# Minibinder variants against acetolactate synthase from Pontibaca methylaminivorans

Target sequence: MASGPYAVPSGQPVELHEVLTDDAPGELWLRFRFIAPEMGAADAEDSAADTAFLCKEVALPYMAAYGLDPARIVISFSEIETPFGEPASGIAQLFESFLPQSSDCIWEGL

Starting binder sequence: MEELLKIALAIIKKRGLEKYIESIEVKKNKYGYKIFYVYLKDGRRAVISFNEKGVLMNAFLEDN

All structures and binding changes here are computational predictions, not experimental observations.

## 1. Tyr31Arg

For Tyr31Arg, predicted affinity is about the same as that of the starting design. Tyrosine and arginine both rest against target Ala24 from this binder loop, and the added charge finds no steady partner. The starting design remains the working design.

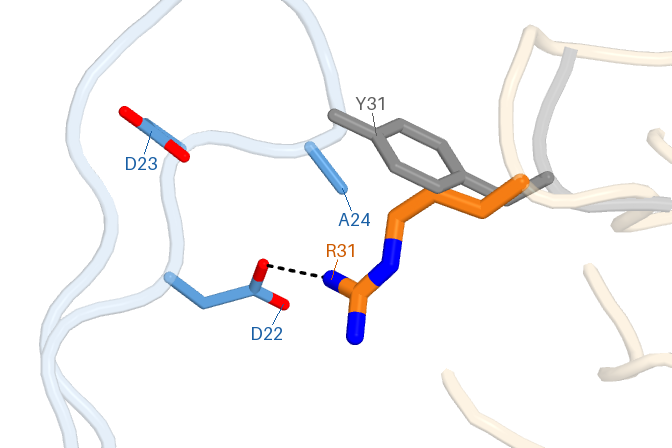
Tyr31Arg near target Asp22, Asp23 and Ala24, with the old side chain gray, the new one orange and target residues blue. In every panel, a dashed line is a polar contact in that particular model; some don't hold up in repeat predictions, and the text doesn't count them.

## 2. Met57Glu and Phe60Tyr

With Met57Glu and Phe60Tyr in the binder's fourth strand, predicted affinity holds roughly steady. Glu57 keeps the backbone hydrogen bond to target Arg31 but leaves target Gly85 and brings a like charge near target Asp22. Tyr60 still meets target Arg72 and Glu108 but loses Trp29. The pair seems tolerated, though neither mutation is kept.

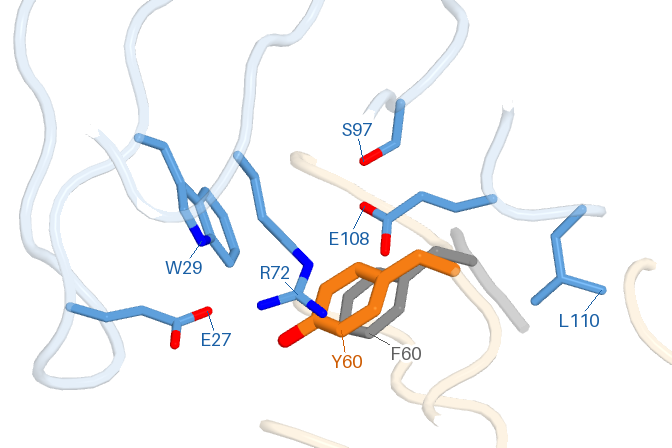
Phe60Tyr with target Glu27, Trp29, Arg72, Ser97, Glu108 and Leu110.

## 3. Ala10Phe and Tyr33Leu

Adding Ala10Phe and Tyr33Leu should make binding much tighter. On the binder's second strand, Tyr33 touches target Ala24, whereas Leu33 reaches Pro25 too, suggesting that a compact aliphatic group suits this nonpolar loop patch. Position 10, in the first helix, has no steady target contact before or after. This variant cannot divide the credit, and both mutations enter the working design.

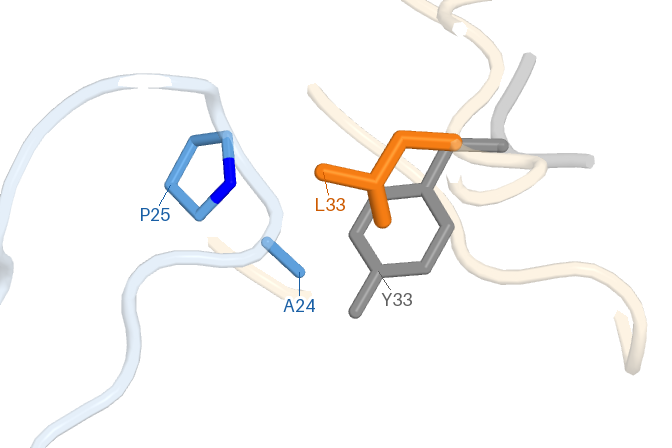
Tyr33Leu with target Ala24 and Pro25.

## 4. Ile35Leu and Glu62Thr

The model output for Ile35Leu with Glu62Thr is severely impaired binding. Position 35, on the second strand, makes no steady target contact either way. On the fourth strand, Glu62 forms a salt bridge with target Arg72, which the shorter, neutral threonine only grazes. The lost charge pair is the likelier cause, and both mutations are dropped.

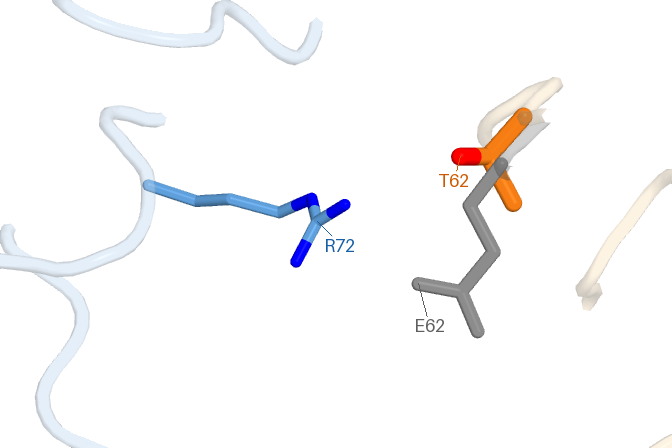
Glu62Thr with target Arg72.

## 5. Tyr31Arg

Carrying Tyr31Arg, the binder is predicted to bind far worse than the working design, which now has Phe10 and Leu33. Arginine stays against target Ala24 and adds a hydrogen bond to the backbone of target Asp23, so the contacts do not explain the decline. Tyr31 stays.

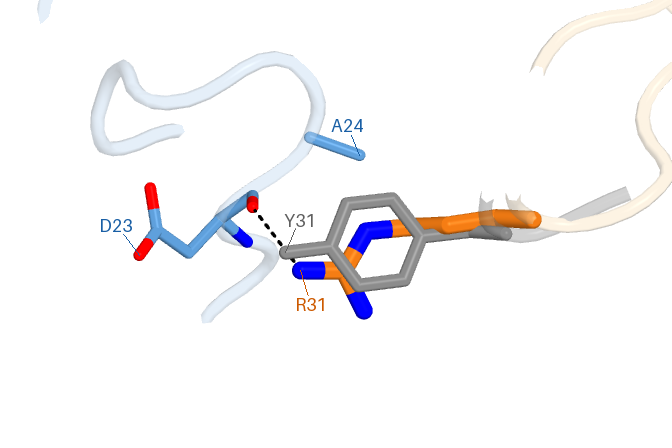
Tyr31Arg with target Asp23 and Ala24.

## 6. Asn29Thr and Leu61Ala

The Asn29Thr and Leu61Ala substitutions sharply reduce predicted affinity. On the first strand, Thr29 loses asparagine's hydrogen bond to the backbone of target Ala24. On the fourth, Ala61 still touches target Leu110 but loses leucine's contact with Gly109 and its backbone pairing with Glu108. Binder Ile11 and Ala59 also leave target Leu110. Either mutation could be responsible, and neither is kept.

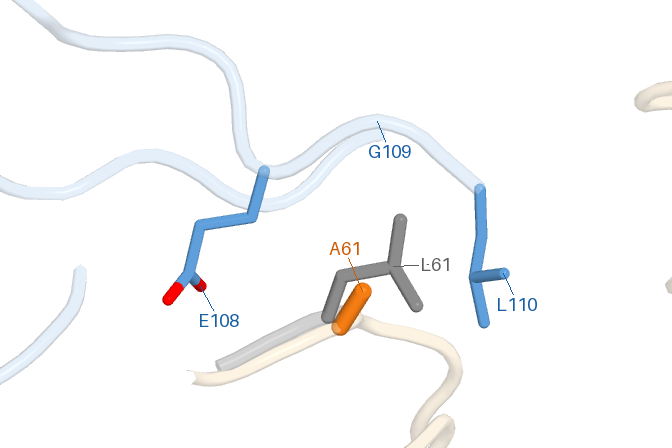
Leu61Ala with target Glu108, Gly109 and Leu110.

## 7. Leu33Phe

For Leu33Phe, predicted affinity falls steeply from the working design. Leucine covers target Ala24 and Pro25, while phenylalanine holds no steady contact. Both are hydrophobic, so shape probably matters: a rigid ring may fit this patch less well. Leu33 stays.

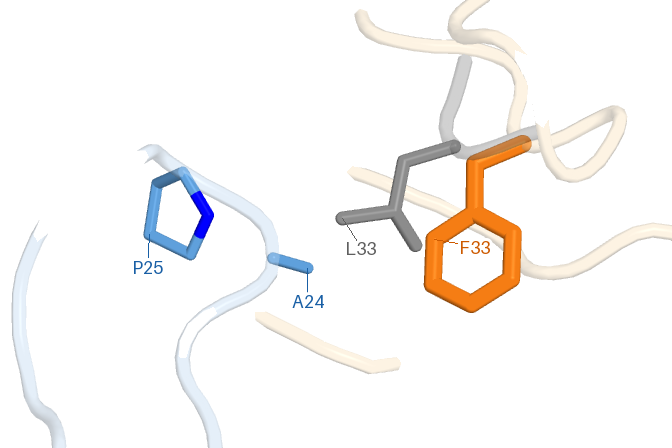
Leu33Phe with target Ala24 and Pro25.

## 8. Leu33Ser and Asn58Glu

When Leu33Ser and Asn58Glu go into the binder, predicted affinity drops drastically. The model cannot place this variant reliably, so its contacts are unknown. Serine removes the nonpolar bulk facing target Ala24 and Pro25. Glutamate puts a charge where Asn58, on the fourth strand, lies against target Trp29 and hydrogen-bonds to Ser97. Either could be costly, and both are discarded.

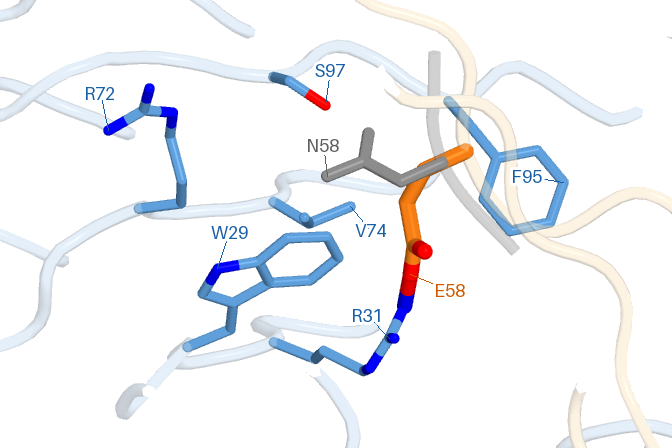
Asn58Glu with target Trp29, Arg31, Arg72, Val74, Phe95 and Ser97.

## 9. Ile12Met

Adding Ile12Met should make binding much weaker. Both side chains only brush target Leu110 from the first helix, so the contacts offer little explanation. Flexible methionine may support the binder's own packing less well than branched isoleucine. Ile12 stays.

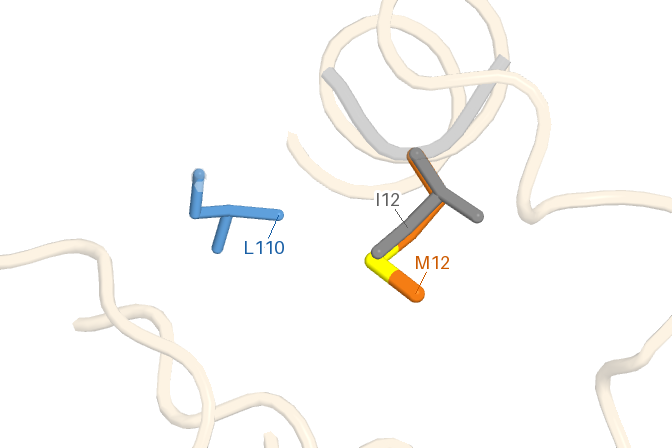
Ile12Met with target Leu110.

## 10. Arg15Lys and Glu62Arg

The model output for Arg15Lys with Glu62Arg is greatly impaired binding. From the first helix, Arg15 lies against target Trp107 and Leu110 and hydrogen-bonds to the Leu110 backbone. Lysine, lacking the flat guanidinium group, keeps only the packing against Leu110. Arg62 replaces the salt bridge to target Arg72 with a like-charge encounter. Both plausibly hurt, and neither is kept.

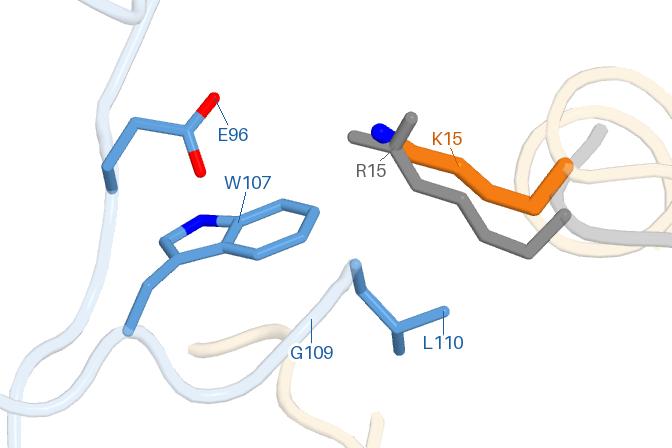
Arg15Lys with target Glu96, Trp107, Gly109 and Leu110.

## 11. Ile12Thr and Leu61Phe

Carrying Ile12Thr and Leu61Phe, the binder is expected to bind far worse than the working design. No dependable bound arrangement emerges, so any explanation is tentative. Threonine adds polarity near target Leu110, and phenylalanine may crowd the spot where binder Leu61 pairs with the backbone of target Glu108. Both are dropped.

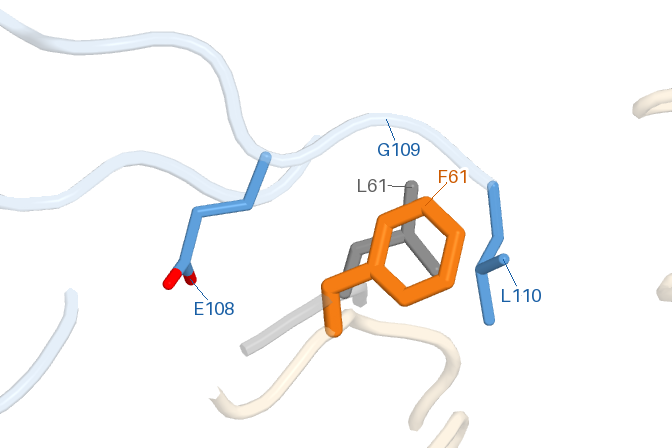
Leu61Phe with target Glu108, Gly109 and Leu110.

## 12. Val55Ala and Phe60Leu

The Val55Ala and Phe60Leu substitutions greatly reduce predicted affinity. In its binder loop, Ala55 still meets target Gly85, Glu86 and Pro87, though with a smaller side chain. Leu60 keeps target Trp29 and Glu108 but loses Arg72, and binder Arg15 leaves target Trp107. Tyr60 retained the Arg72 contact in variant 2, so an aromatic ring may matter here, although Val55Ala could also contribute. Neither is kept.

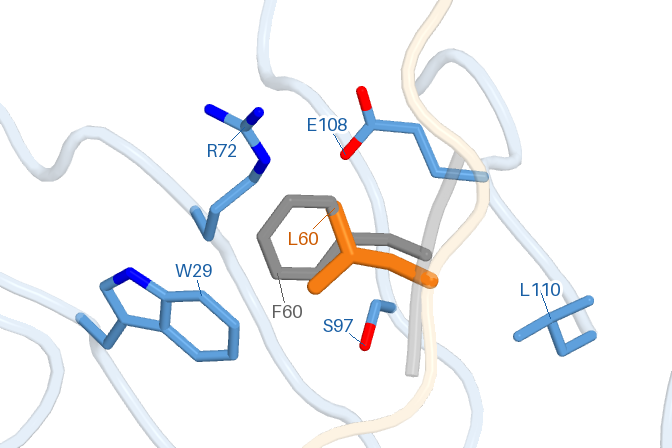
Phe60Leu with target Trp29, Arg72, Ser97, Glu108 and Leu110.

## 13. Glu62Thr

For Glu62Thr alone, predicted affinity declines steeply from the working design. Threonine again gives up the salt bridge and scarcely reaches target Arg72. This mutation is therefore enough to account for variant 4, and Glu62 stays.

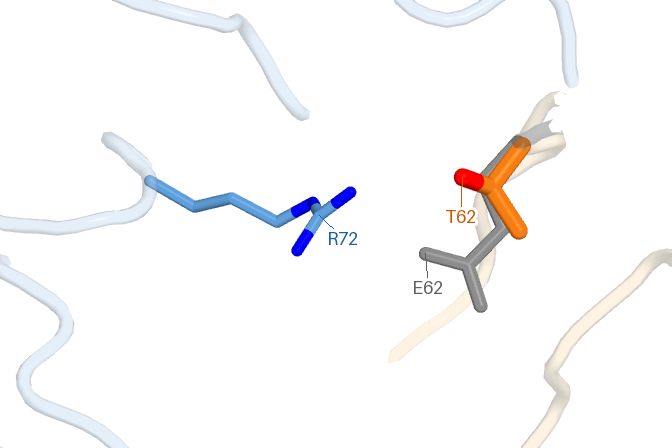
Glu62Thr with target Arg72.

## 14. Glu62Leu

When Glu62Leu goes into the binder, predicted affinity falls sharply. Leucine only skims target Arg72 and Glu108, and neighboring binder Leu61 loses its packing against target Gly109 and Leu110. Nonpolar bulk seems no substitute for a charge pair that may also hold this strand end in place. Glu62 stays.

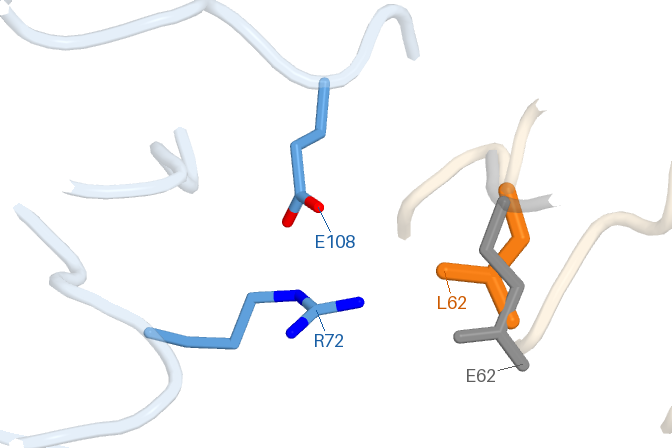
Glu62Leu with target Arg72 and Glu108.

## 15. Tyr31Arg and Ser49Thr

Adding Tyr31Arg and Ser49Thr should make binding tighter. Binder Arg31 keeps the contact with target Ala24 and now forms a salt bridge with Asp23. On the third strand, Ser49 only grazes target Trp29, while threonine, with its extra methyl, sits against it. Ser49Thr is the only difference from variant 5, so it helps when the binder has Arg31, though arginine's own contribution is unclear. Both enter the working design.

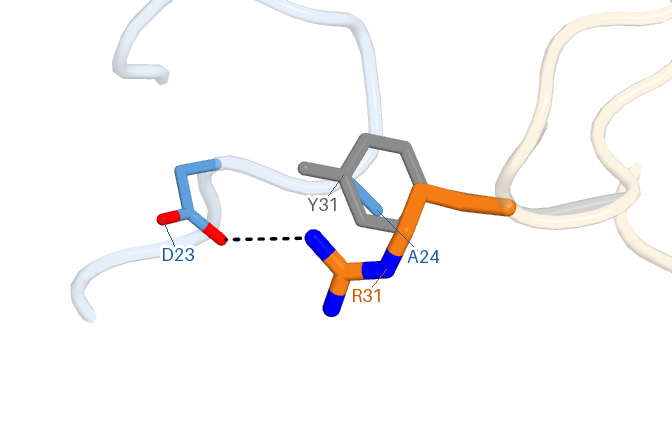
Tyr31Arg with target Asp23 and Ala24.

## 16. Leu33Lys

The model output for Leu33Lys is heavily impaired binding. Lysine makes no steady contact with target Ala24 and Pro25, which offer its charge no partner. Binder Asn29 and Arg31 also let go of target Ala24, and binder Thr49 leaves target Trp29, suggesting that leucine helps seat the whole region. Leu33 stays.

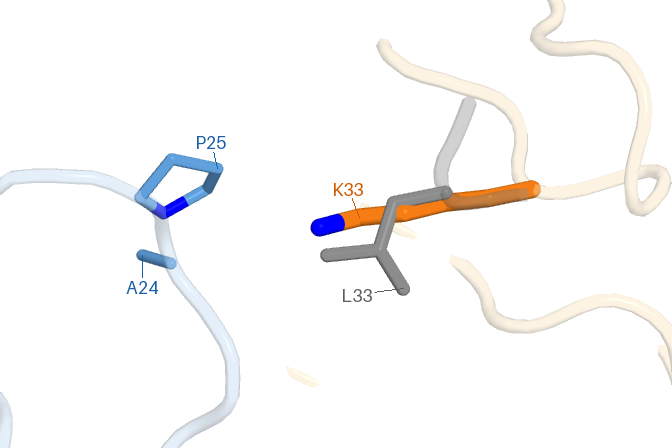
Leu33Lys with target Ala24 and Pro25.

## 17. Ala46Gly

Carrying Ala46Gly, the binder is predicted to bind better than the working design. This third-strand position hardly touches target Leu110 before or after. However, binder Ile12 and Ile48 now settle against Leu110, and binder Leu61 regains target Gly109. Removing the methyl may let the target's tail sit more snugly. Gly46 enters the working design.

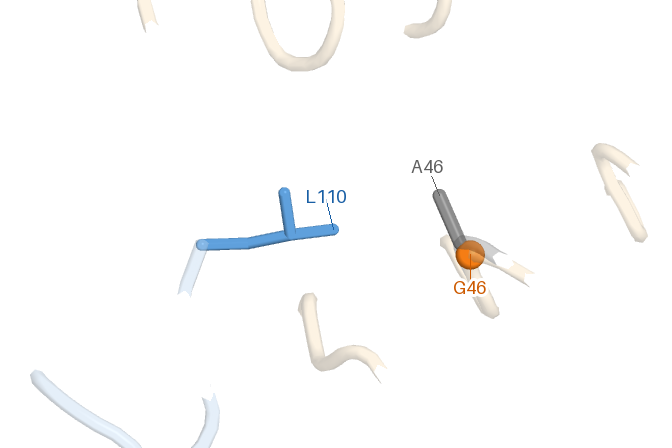
Ala46Gly with target Leu110.

## 18. Leu33Tyr

The Leu33Tyr substitution sharply reduces predicted affinity. The restored tyrosine keeps no steady hold on target Ala24 or Pro25, and binder Thr49 loses target Trp29. Because Phe10 is still present, this supports a real role for leucine in variant 3. Leu33 stays.

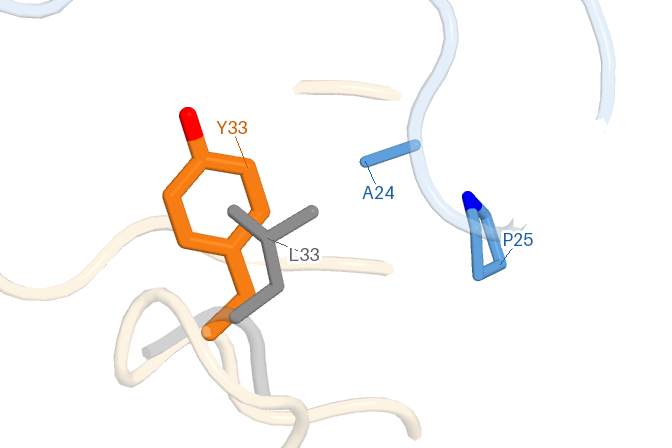
Leu33Tyr with target Ala24 and Pro25.

## 19. Leu17Gln and Leu56Phe

For Leu17Gln with Leu56Phe, both in binder loops, predicted affinity declines markedly. Gln17 loses leucine's marginal contact with target Leu110, while Phe56 meets target Phe95 as leucine does. Binder Asn58 gains target Val74, but binder Thr49 and Leu61 lose target Trp29 and Gly109, respectively. Added polarity or added bulk could be shifting the interface, and neither mutation is kept.

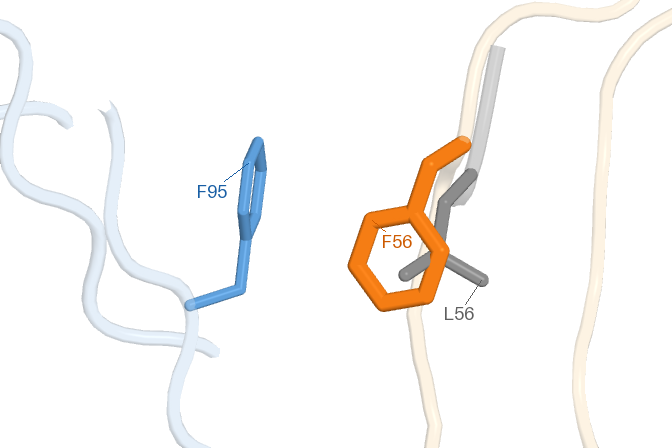
Leu56Phe with target Phe95.

## The final design

Variant 17 is the best overall, carrying Ala10Phe, Tyr31Arg, Tyr33Leu, Ala46Gly and Ser49Thr. It is predicted to bind far better than the starting design, with a confidently modelled interface.

Final binder sequence: MEELLKIALFIIKKRGLEKYIESIEVKKNKRGLKIFYVYLKDGRRGVITFNEKGVLMNAFLEDN

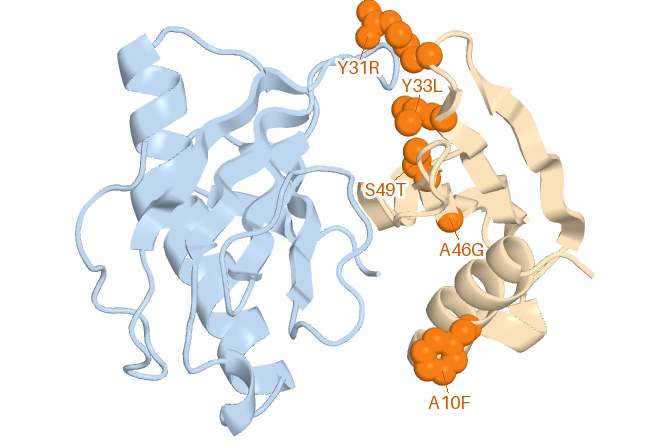
The final complex, with the target pale blue, the binder pale orange and side chains that differ from the start as orange spheres.

## What this target wants from a binder

The predictions favor a fourth strand that hydrogen-bonds to target Arg31 through the backbone of binder position 57 and pairs with target Glu108 through position 61. They favor glutamate at binder 62, opposite target Arg72, where threonine or leucine alone is costly. Asn58, an aromatic residue at 60 and Leu61 also look worth keeping, though that evidence comes from paired mutations.

Around target Leu110, the predictions favor a nonpolar cradle of binder Ile11, Ile12, Ile48, Ala59 and Leu61, with glycine at 46 and Arg15 reaching target Trp107. Methionine at binder 12 is disfavored.

Against target Ala24 and Pro25, they favor leucine at binder 33 over aromatic or charged replacements. Binder Asn29 supplies a hydrogen bond to the same loop. Binder Arg31, facing target Asp23, is favored only in the company of Thr49, which rests on target Trp29.

Binder Asn51, Lys53 and Val55 cover the target loop from Gly85 to Pro87, and binder Leu56 meets target Phe95, but none is tested alone. Finally, a gained contact is not enough to justify a mutation: the hydrogen bond from binder Asn58 to target Arg31 appears in many variants predicted to bind much worse.